Scientist: The target is the septation regulator SpoVG from Staphylococcus: MKVTDVRLRKIQTDSRMKALVSITLDEAFVIHDLRVIEGNSGLFVAMPSKRTPDGEFRDIAHPINSEMRQEIQDAVMKVYDETDEVIPDKNASSDVTEESDEA

The starting design is an 86-residue minibinder: GLSETEIHYKLLDLAYNGFDIAIEEYKKRGGMSEREMENAIKKYRLELARKKFGKIYSDKELNRMFNGPINRYVMMDMRKFLKKAQ

Folding the sequences together gives this model.
């Protein structure tokens, strides 16, 4: 299984959430809401998660082996390192693109 | 009010900053158990939330939003730190 596309938006922020990410697997399956997070040992890719009733955030999609984990990490971080464009933090909390008025 | 997404990433940010403080406590004490580190991170995370948001939210509201389980990524980094520090 290969990551065949990465769409990434860097966030201008003081927080540890540095980017919003979507990946495409085998040209066929898209996972949204991945994030690049600044941890204490460097940047890592966090899988999309959902809050459970007990208050814990639990992954809704994740790799199940080390090869797939590394494939995702490498693909996302390559695009991260190549991306210069940054978006404002206030627009980064939503996956829904707000369209500006164009006339 | 804060959305669930905003709470999630504020919790993560506060927990990592609380972990930095807990690391300094670890160094001053000459070591801490995993349970002691987890409790320290929770304590410092909530203290930081009070400093940052205490003028906007009551203590009851802060406890409801920011006093939950530590994110698993923070826990993994904490365990990694302890493994290296022995």
């Amino acid at each position: 299984m290969k990551v065949t596309d990465v769409r990434l938006r860097k966030i201008q922020t003081d927080s540890r959430m540095k980017a919003l990410v979507s990946i495409t697997l085998d040209e066929a399956f898209v996972i949204h809401d991945l994030r690049v997070i600044e941890g204490n040992s460097g940047l890592f890719v966090a899988m999309p998660s959902k809050r459970t009733p007990d208050g814990e955030f639990r992954d809704i999609a994740h790799p199940i082996n080390s090869e797939m984990r590394q494939e995702i990490q490498d693909a996302v971080m390559k695009v991260y390192d190549e991306t210069d464009e940054v978006i404002p933090d206030k627009n980064a909390s939503s996956d829904v693109t707000e369209e500006s008025d164009e006339a | 009010g804060l959305s669930e997404t905003e709470i999630h990433y504020k919790l993560l940010d506060l927990a990592y900053n609380g972990f930095d403080i807990a690391i300094e406590e670890y160094k001053k004490r000459g070591g801490m158990s995993e349970r002691e580190m987890e409790n320290a991170i929770k304590k410092y995370r909530l203290e930081l939330a009070r400093k940052k948001f205490g003028k906007i939210y009551s203590d009851k509201e802060l406890n409801r939003m920011f006093n939950g389980p530590i994110n698993r990524y923070v826990m993994m980094d904490m365990r990694k730190f302890l493994k290296k520090a022995q």

How does it sit?

Colleague: Its first helix lays H8 and L11 against target F57, Y9 and L12 against target I37, and Y16 and D20 by the target loops bearing R16 and N40. Its third helix sets Y73 on target F44 and A46 and pairs R72 with target D59. All structures and outcomes here are computed, so experiments might disagree.

Scientist: Do Y9→L, Y16→S and N17→D do anything to binding?

Colleague: Yes, they greatly weaken predicted binding. In the starting design, our baseline, Y9 lies on target M17, R35 and I37, Y16 on target R16, G39, N40 and F44, and N17 hydrogen-bonds to target R16. The variant has no reliable placement, plausibly because two broad rings are gone.

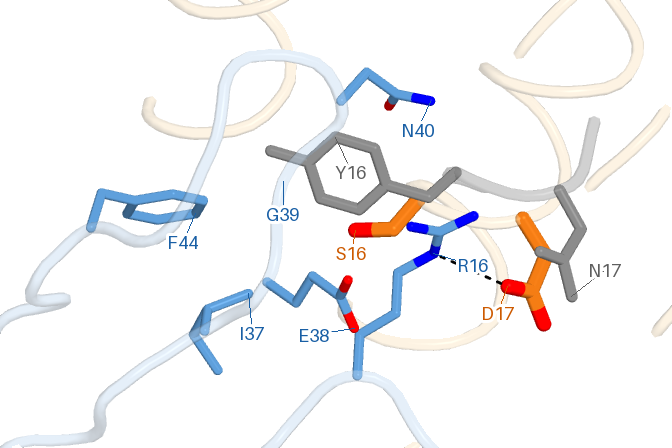
Y16→S and N17→D near target R16, N40 and F44, with old side chains gray, new ones orange and target residues blue. Here and below, any dashes link polar atoms that lie close in one sampled model; a bond that most other predictions lack is treated as absent in the text.

Scientist: What is your best estimate for E4→D, H8→Y and E36→Q?

Colleague: Stronger binding, by this estimate, so this becomes the baseline. The shorter D4 keeps the salt bridge to target R51 and also rests against it. Y8 reaches target S49 as well as F57, while Q36, in the second helix, makes no lasting contact. A closer fit on these target strands may explain the gain.

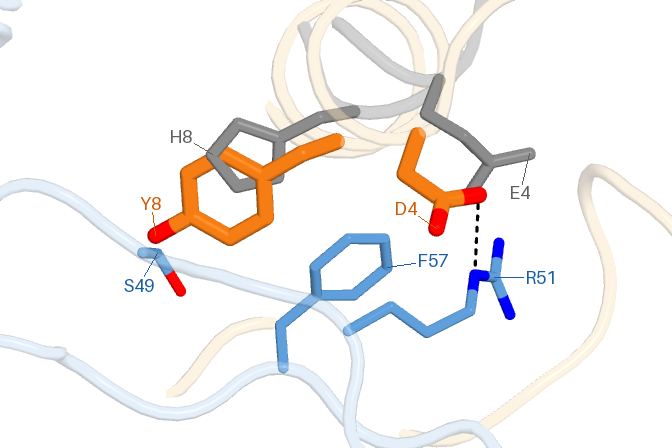
H8→Y and E4→D beside target S49, R51 and F57.

Scientist: Are Y8→F, R72→E and D77→E bad news for binding?

Colleague: Yes, very bad, by prediction. No dependable pose emerges. Position 8 loses its hydroxyl, and E72 would put a negative charge by its former partner, target D59. Lengthening D77 might also disturb its hydrogen bond to the backbone of target N40.

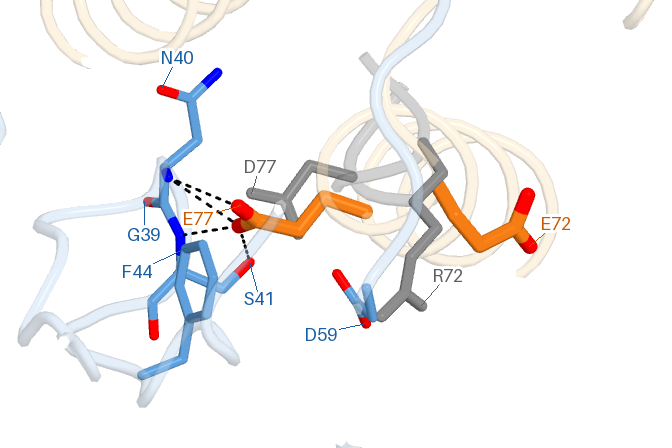
D77→E and R72→E with target N40 and D59.

Scientist: Identify the impact of D4→Q, N17→Y and F19→S.

Colleague: Predicted binding strength decreases. Neutral Q4 gives up the salt bridge to target R51, Y17 loses the hydrogen bond to target R16, and little S19 no longer reaches target N40. Binder Y8, Y9 and Y16 also lose some packing, suggesting a looser first helix.

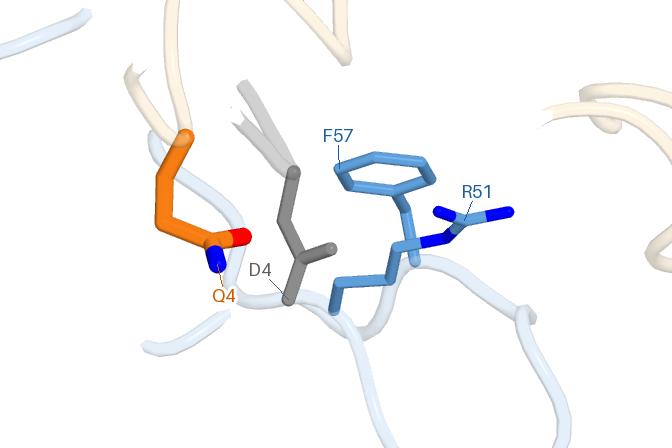
D4→Q beside target R51 and F57.

Scientist: Is the combination Y9→Q, R72→M and Y73→N neutral?

Colleague: No, it is predicted to be detrimental. Q9 hydrogen-bonds to target S15 but leaves R35 and I37. M72 cannot form the salt bridge to target D59, and N73 keeps target F44 while losing A46 and the M47 backbone. The binder shifts, and new contacts elsewhere apparently fail to compensate.

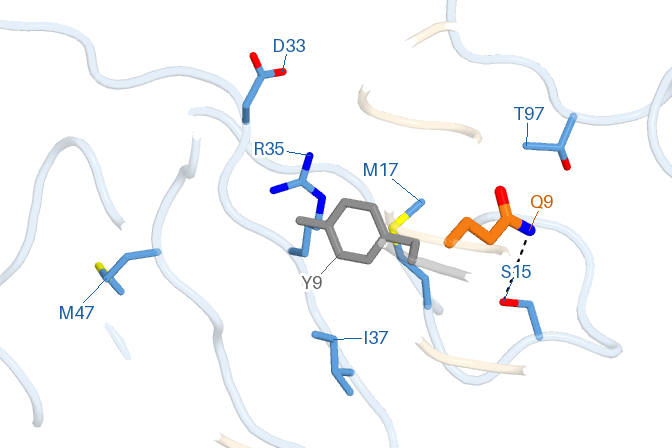
Y9→Q among target S15, M17, R35 and I37.

Scientist: Frankly, do D4→E, Y8→L and N17→D hurt?

Colleague: Yes, modelled binding suffers. E4 loses hold of target R51 despite keeping its charge, and the smaller L8 touches target F57 but not S49. D17 gains a salt bridge to target R16, seemingly too little to offset those losses.

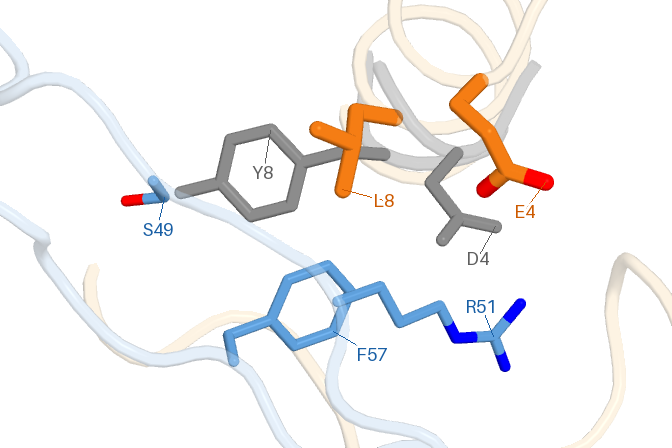
Y8→L and D4→E with target S49, R51 and F57.

Scientist: Do D4→E, D13→N and R72→M affect binding at all?

Colleague: Yes, they weaken it in the prediction. The salt bridges to target R51 and D59 both disappear. Binder D13 rests on target S15 and hydrogen-bonds to the R16 backbone, whereas N13 only grazes them. The pose also moves, so the cause is hard to localize.

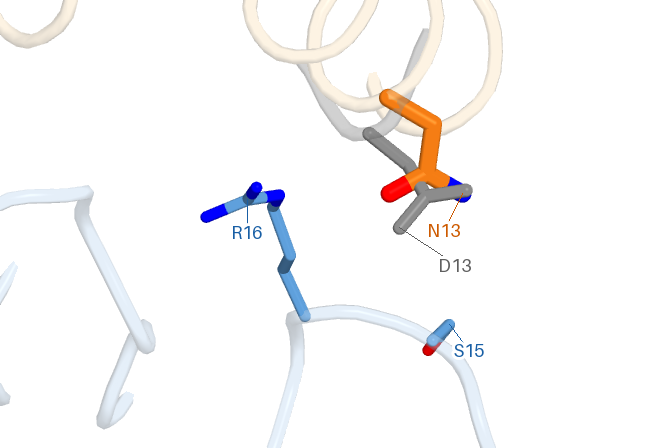
D13→N beside target S15 and R16.

Scientist: Would you estimate that E6→M, N17→Q and R72→K strengthen, weaken or preserve binding?

Colleague: Weaken it, by this estimate. Binder position 6 hardly engages the target either way, and the longer Q17 drops the hydrogen bond to target R16. K72 still pairs with target D59, so keeping that salt bridge does not by itself protect a variant.

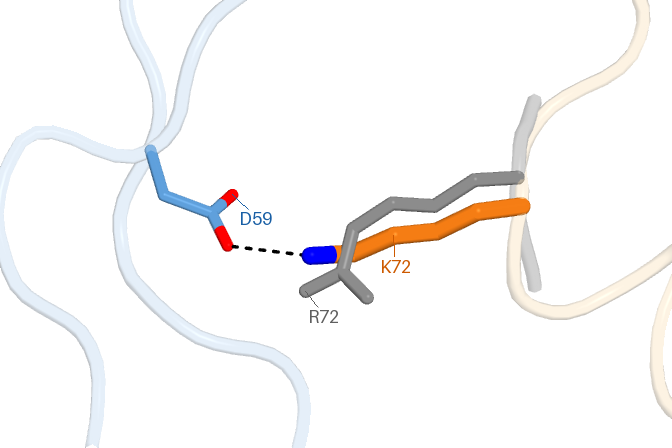
R72→K with target D59.

Scientist: Is it bad news to make Y8→W, L11→I and Y73→F?

Colleague: Yes, predicted binding falls sharply. Without a trustworthy pose, the reasons are guesses. Tryptophan may crowd target S49 and F57, beta-branched isoleucine suits a helix less well, and F73 lacks the hydroxyl that probably bonds to the backbone of target M47.

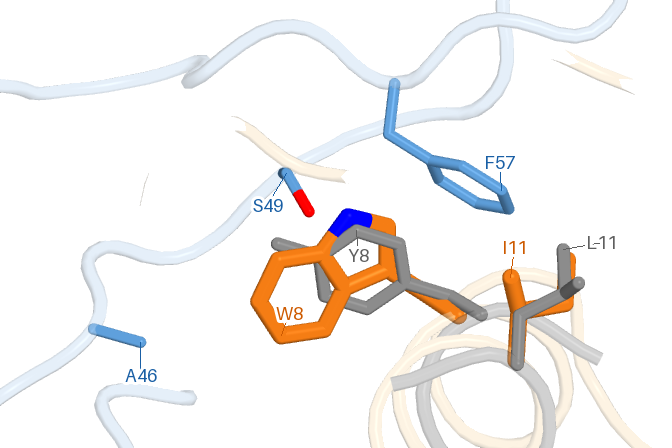
Y8→W and L11→I near target A46, S49 and F57.

Scientist: What is the impact of G1→Q, Y8→K and D20→N?

Colleague: Computed binding strength decreases. Q1 makes no stable contact, while K8 lies along target F57 and hydrogen-bonds to S49. N20 keeps the hydrogen bond to target N40 but, being neutral, loses the salt bridge to R16. Binder Y73 also loses its bond to target M47, which may contribute.

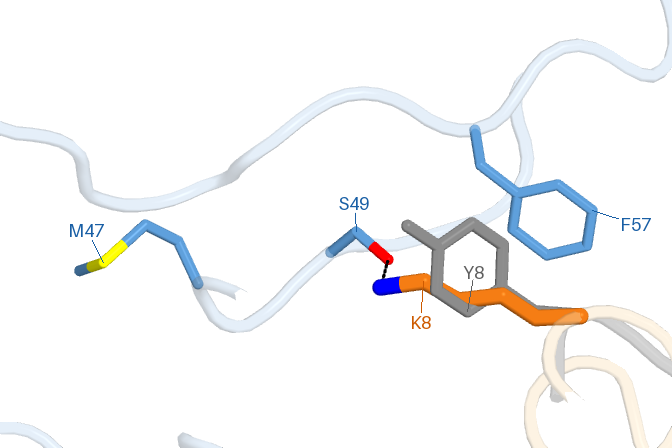
Y8→K with target M47, S49 and F57.

Scientist: Are N17→Y, F19→Y and D77→Q neutral for binding?

Colleague: No, they are predicted to be highly detrimental. In the baseline, these binder positions meet the target loops at R16 and N40. All three side chains grow, so crowding is possible, but the variant's placement is too uncertain to tell.

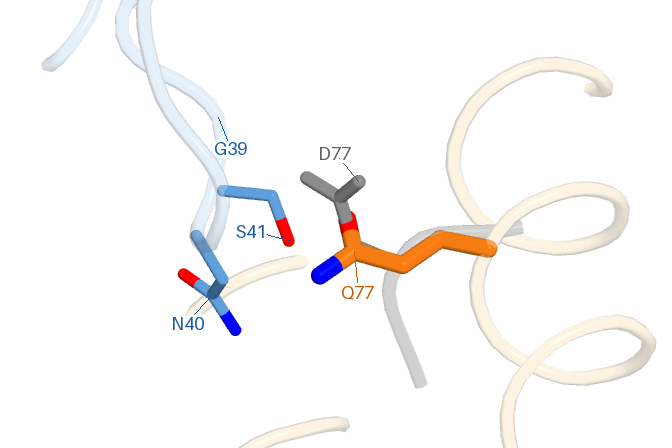
D77→Q beside target G39, N40 and S41.

Scientist: Plainly, are Y8→K, N17→D and P69→N bad news?

Colleague: Yes, binding is expected to suffer. K8 again bonds to target S49, and N69 adds a hydrogen bond to target E56. However, D17 only brushes target R16, and binder Y16 leaves target F44. The added polar contacts may not repay the loss of the ring at position 8.

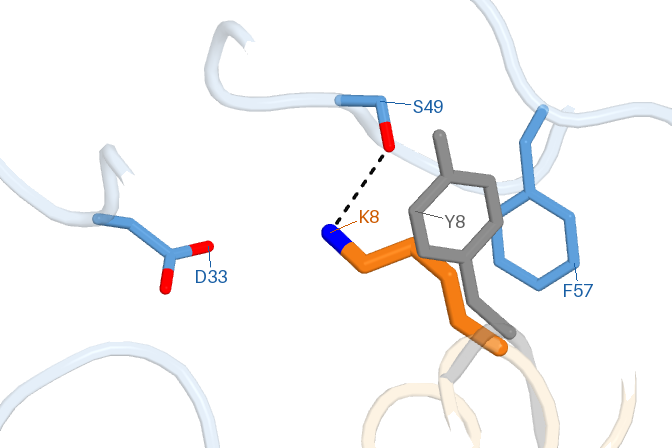
Y8→K near target D33, S49 and F57.

Scientist: Does anything happen to binding with D4→Y, E6→T and F19→Q?

Colleague: Yes, it is predicted to weaken greatly. No convincing pose remains. Tyrosine cannot supply the negative charge that pairs with target R51, and Q19 removes the ring lying on target N40. Either could matter, while E6 only skims target N91 to begin with.

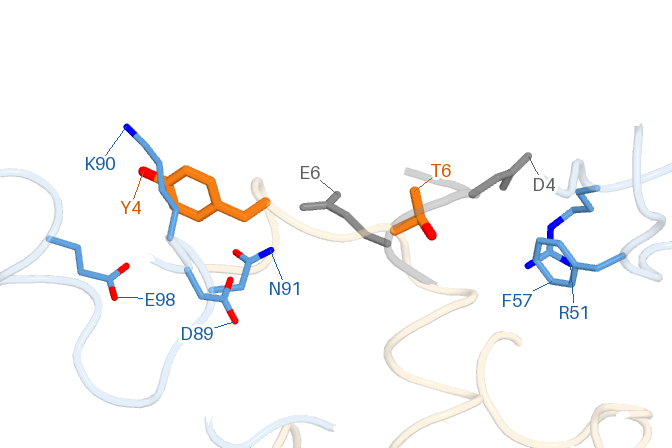
D4→Y and E6→T, overlaid on the baseline pose, with target R51, F57 and N91.

Scientist: What is your estimate for T5→V, Y8→P and D20→N?

Colleague: Much weaker binding, by this estimate. The binder cannot be placed with confidence. Proline removes the ring against target S49 and F57 and probably distorts the first helix, although its effect cannot be separated from those of the other substitutions.

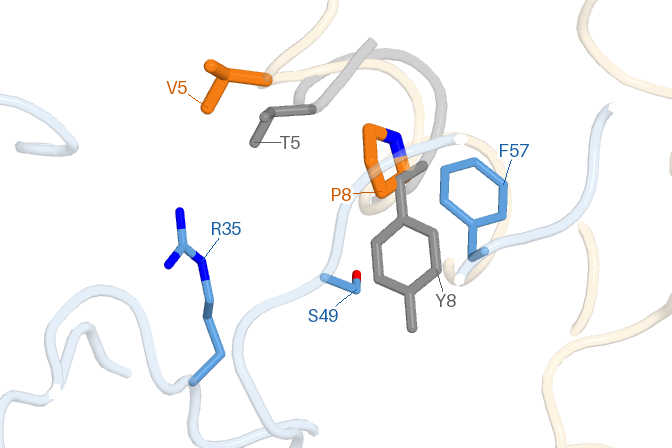
Y8→P and T5→V near target R35, S49 and F57.

Scientist: Would D13→E, I23→Q and Y73→W be bad news?

Colleague: Neither good nor bad, by prediction, and the baseline stays. W73 still covers target F44 and A46, without the bond to M47. E13 loses the target R16 backbone, Q23 stays marginal, and binder D4 loses its salt bridge. New hydrogen bonds from binder Y9 and M65 to the target backbone may balance this.

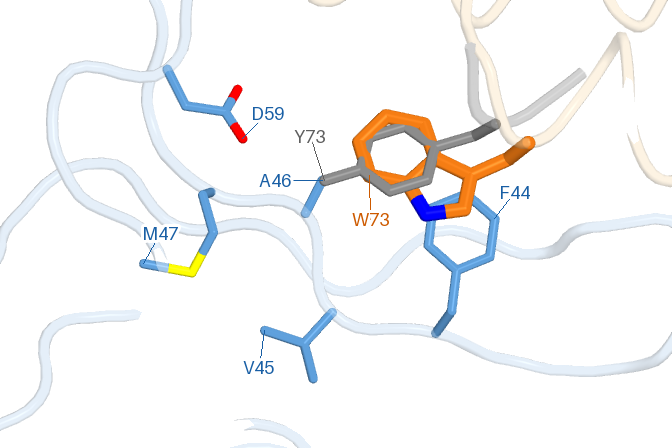
Y73→W with target F44, A46 and M47.

Scientist: Identify the effect of T5→V, Y8→K and N17→D.

Colleague: Predicted binding strength decreases steeply. V5 only grazes target D33 and R35, and D17 lets go of target R16. K8 bonds to target S49 and the M47 backbone, while binder Y73 loses its own bond to that backbone. These contacts do not readily explain so large a drop.

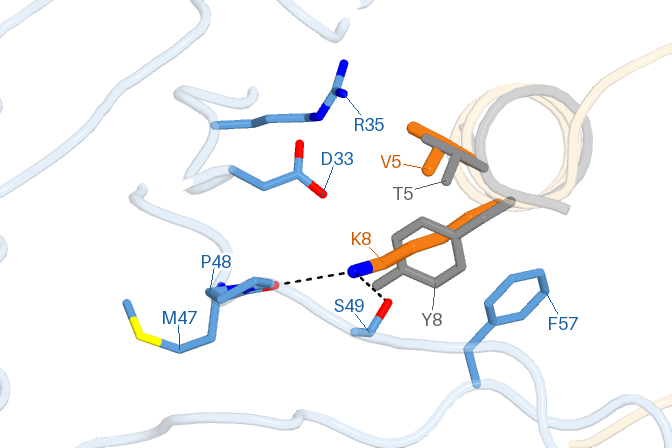
Y8→K and T5→V among target R35, M47, S49 and F57.

Scientist: Is combining N17→D, D20→N and F66→M neutral?

Colleague: No, it is predicted to be highly beneficial, and all three join the baseline. Neither D17 nor N20 holds target R16, though N20 still bonds to target N40. M66 makes no lasting target contact, but its neighbor M65 now settles against target R51 and F57, and binder D4 also reaches F57. Replacing the rigid phenylalanine may let the third helix seat differently, but no variant isolates that substitution.

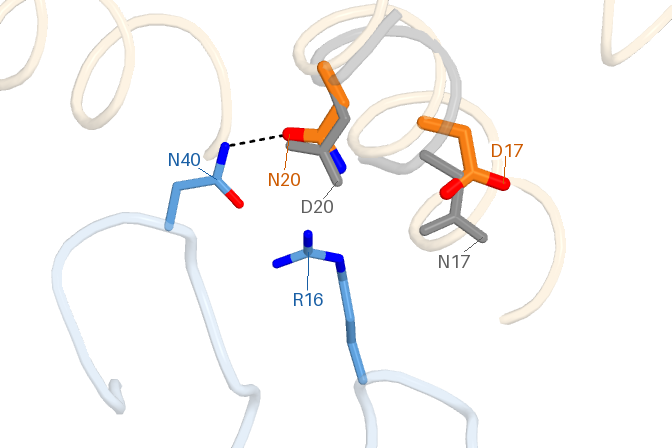
D20→N and N17→D beside target R16 and N40.

Scientist: Bluntly, do Y9→E, Y57→W and M65→I hurt?

Colleague: Yes, predicted binding suffers badly. E9 keeps target M17 but loses R35 and I37. In a binder loop, W57 loses the tyrosine's hydrogen bond to target R51, and I65 also leaves R51, keeping target F57. Thinner coverage of both patches probably explains the decline.

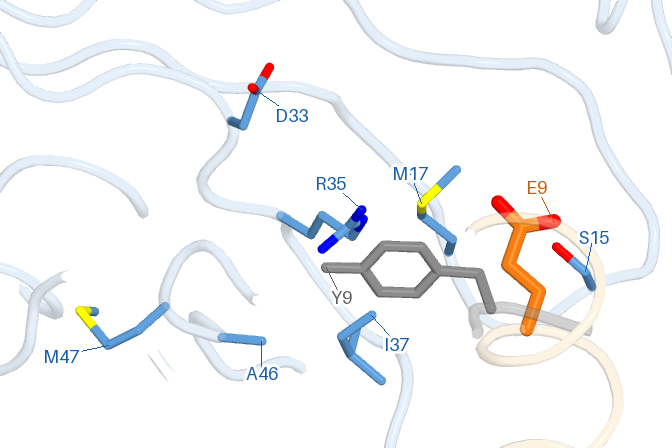
Y9→E among target M17, R35 and I37.

Scientist: Which design comes out best overall?

Colleague: The one carrying E4→D, H8→Y, N17→D, D20→N, E36→Q and F66→M. It has a confidently modelled interface and is predicted to bind far better than the start: GLSDTEIYYKLLDLAYDGFNIAIEEYKKRGGMSERQMENAIKKYRLELARKKFGKIYSDKELNRMMNGPINRYVMMDMRKFLKKAQ

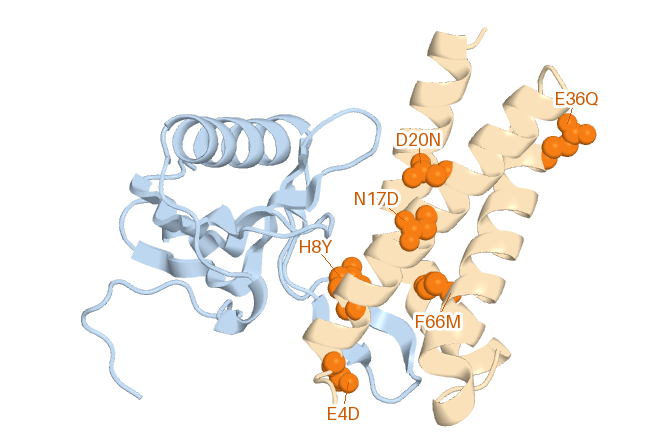
The final complex, with the target pale blue, the binder pale orange and side chains that differ from the start as orange spheres.

Scientist: So what does this target want from a binder?

Colleague: The predictions favor surrounding target R51 and F57, using a short acid at binder position 4, tyrosines at 8 and 57, and a flexible methionine at 65. They also favor broad packing on the target's strands, with Y9 and L12 on target I37, and a large aromatic at 73 on target F44 and A46, where tryptophan seems tolerable.

Along the target's loops, the favored design uses the rings of Y16 and F19 and hydrogen bonds from short polar D13, N20 and D77. Binder R64 and P69 cover the target stretch from D54 to D59. Bonds from positions 17 and 20 to target R16 appear dispensable, though N17→D and D20→N each also occur in losing variants, so context matters.

The predictions disfavor variants that remove the acid at 4, replace Y8, or strip the ring from 9. Because the substitutions come in groups, each of these preferences remains an inference.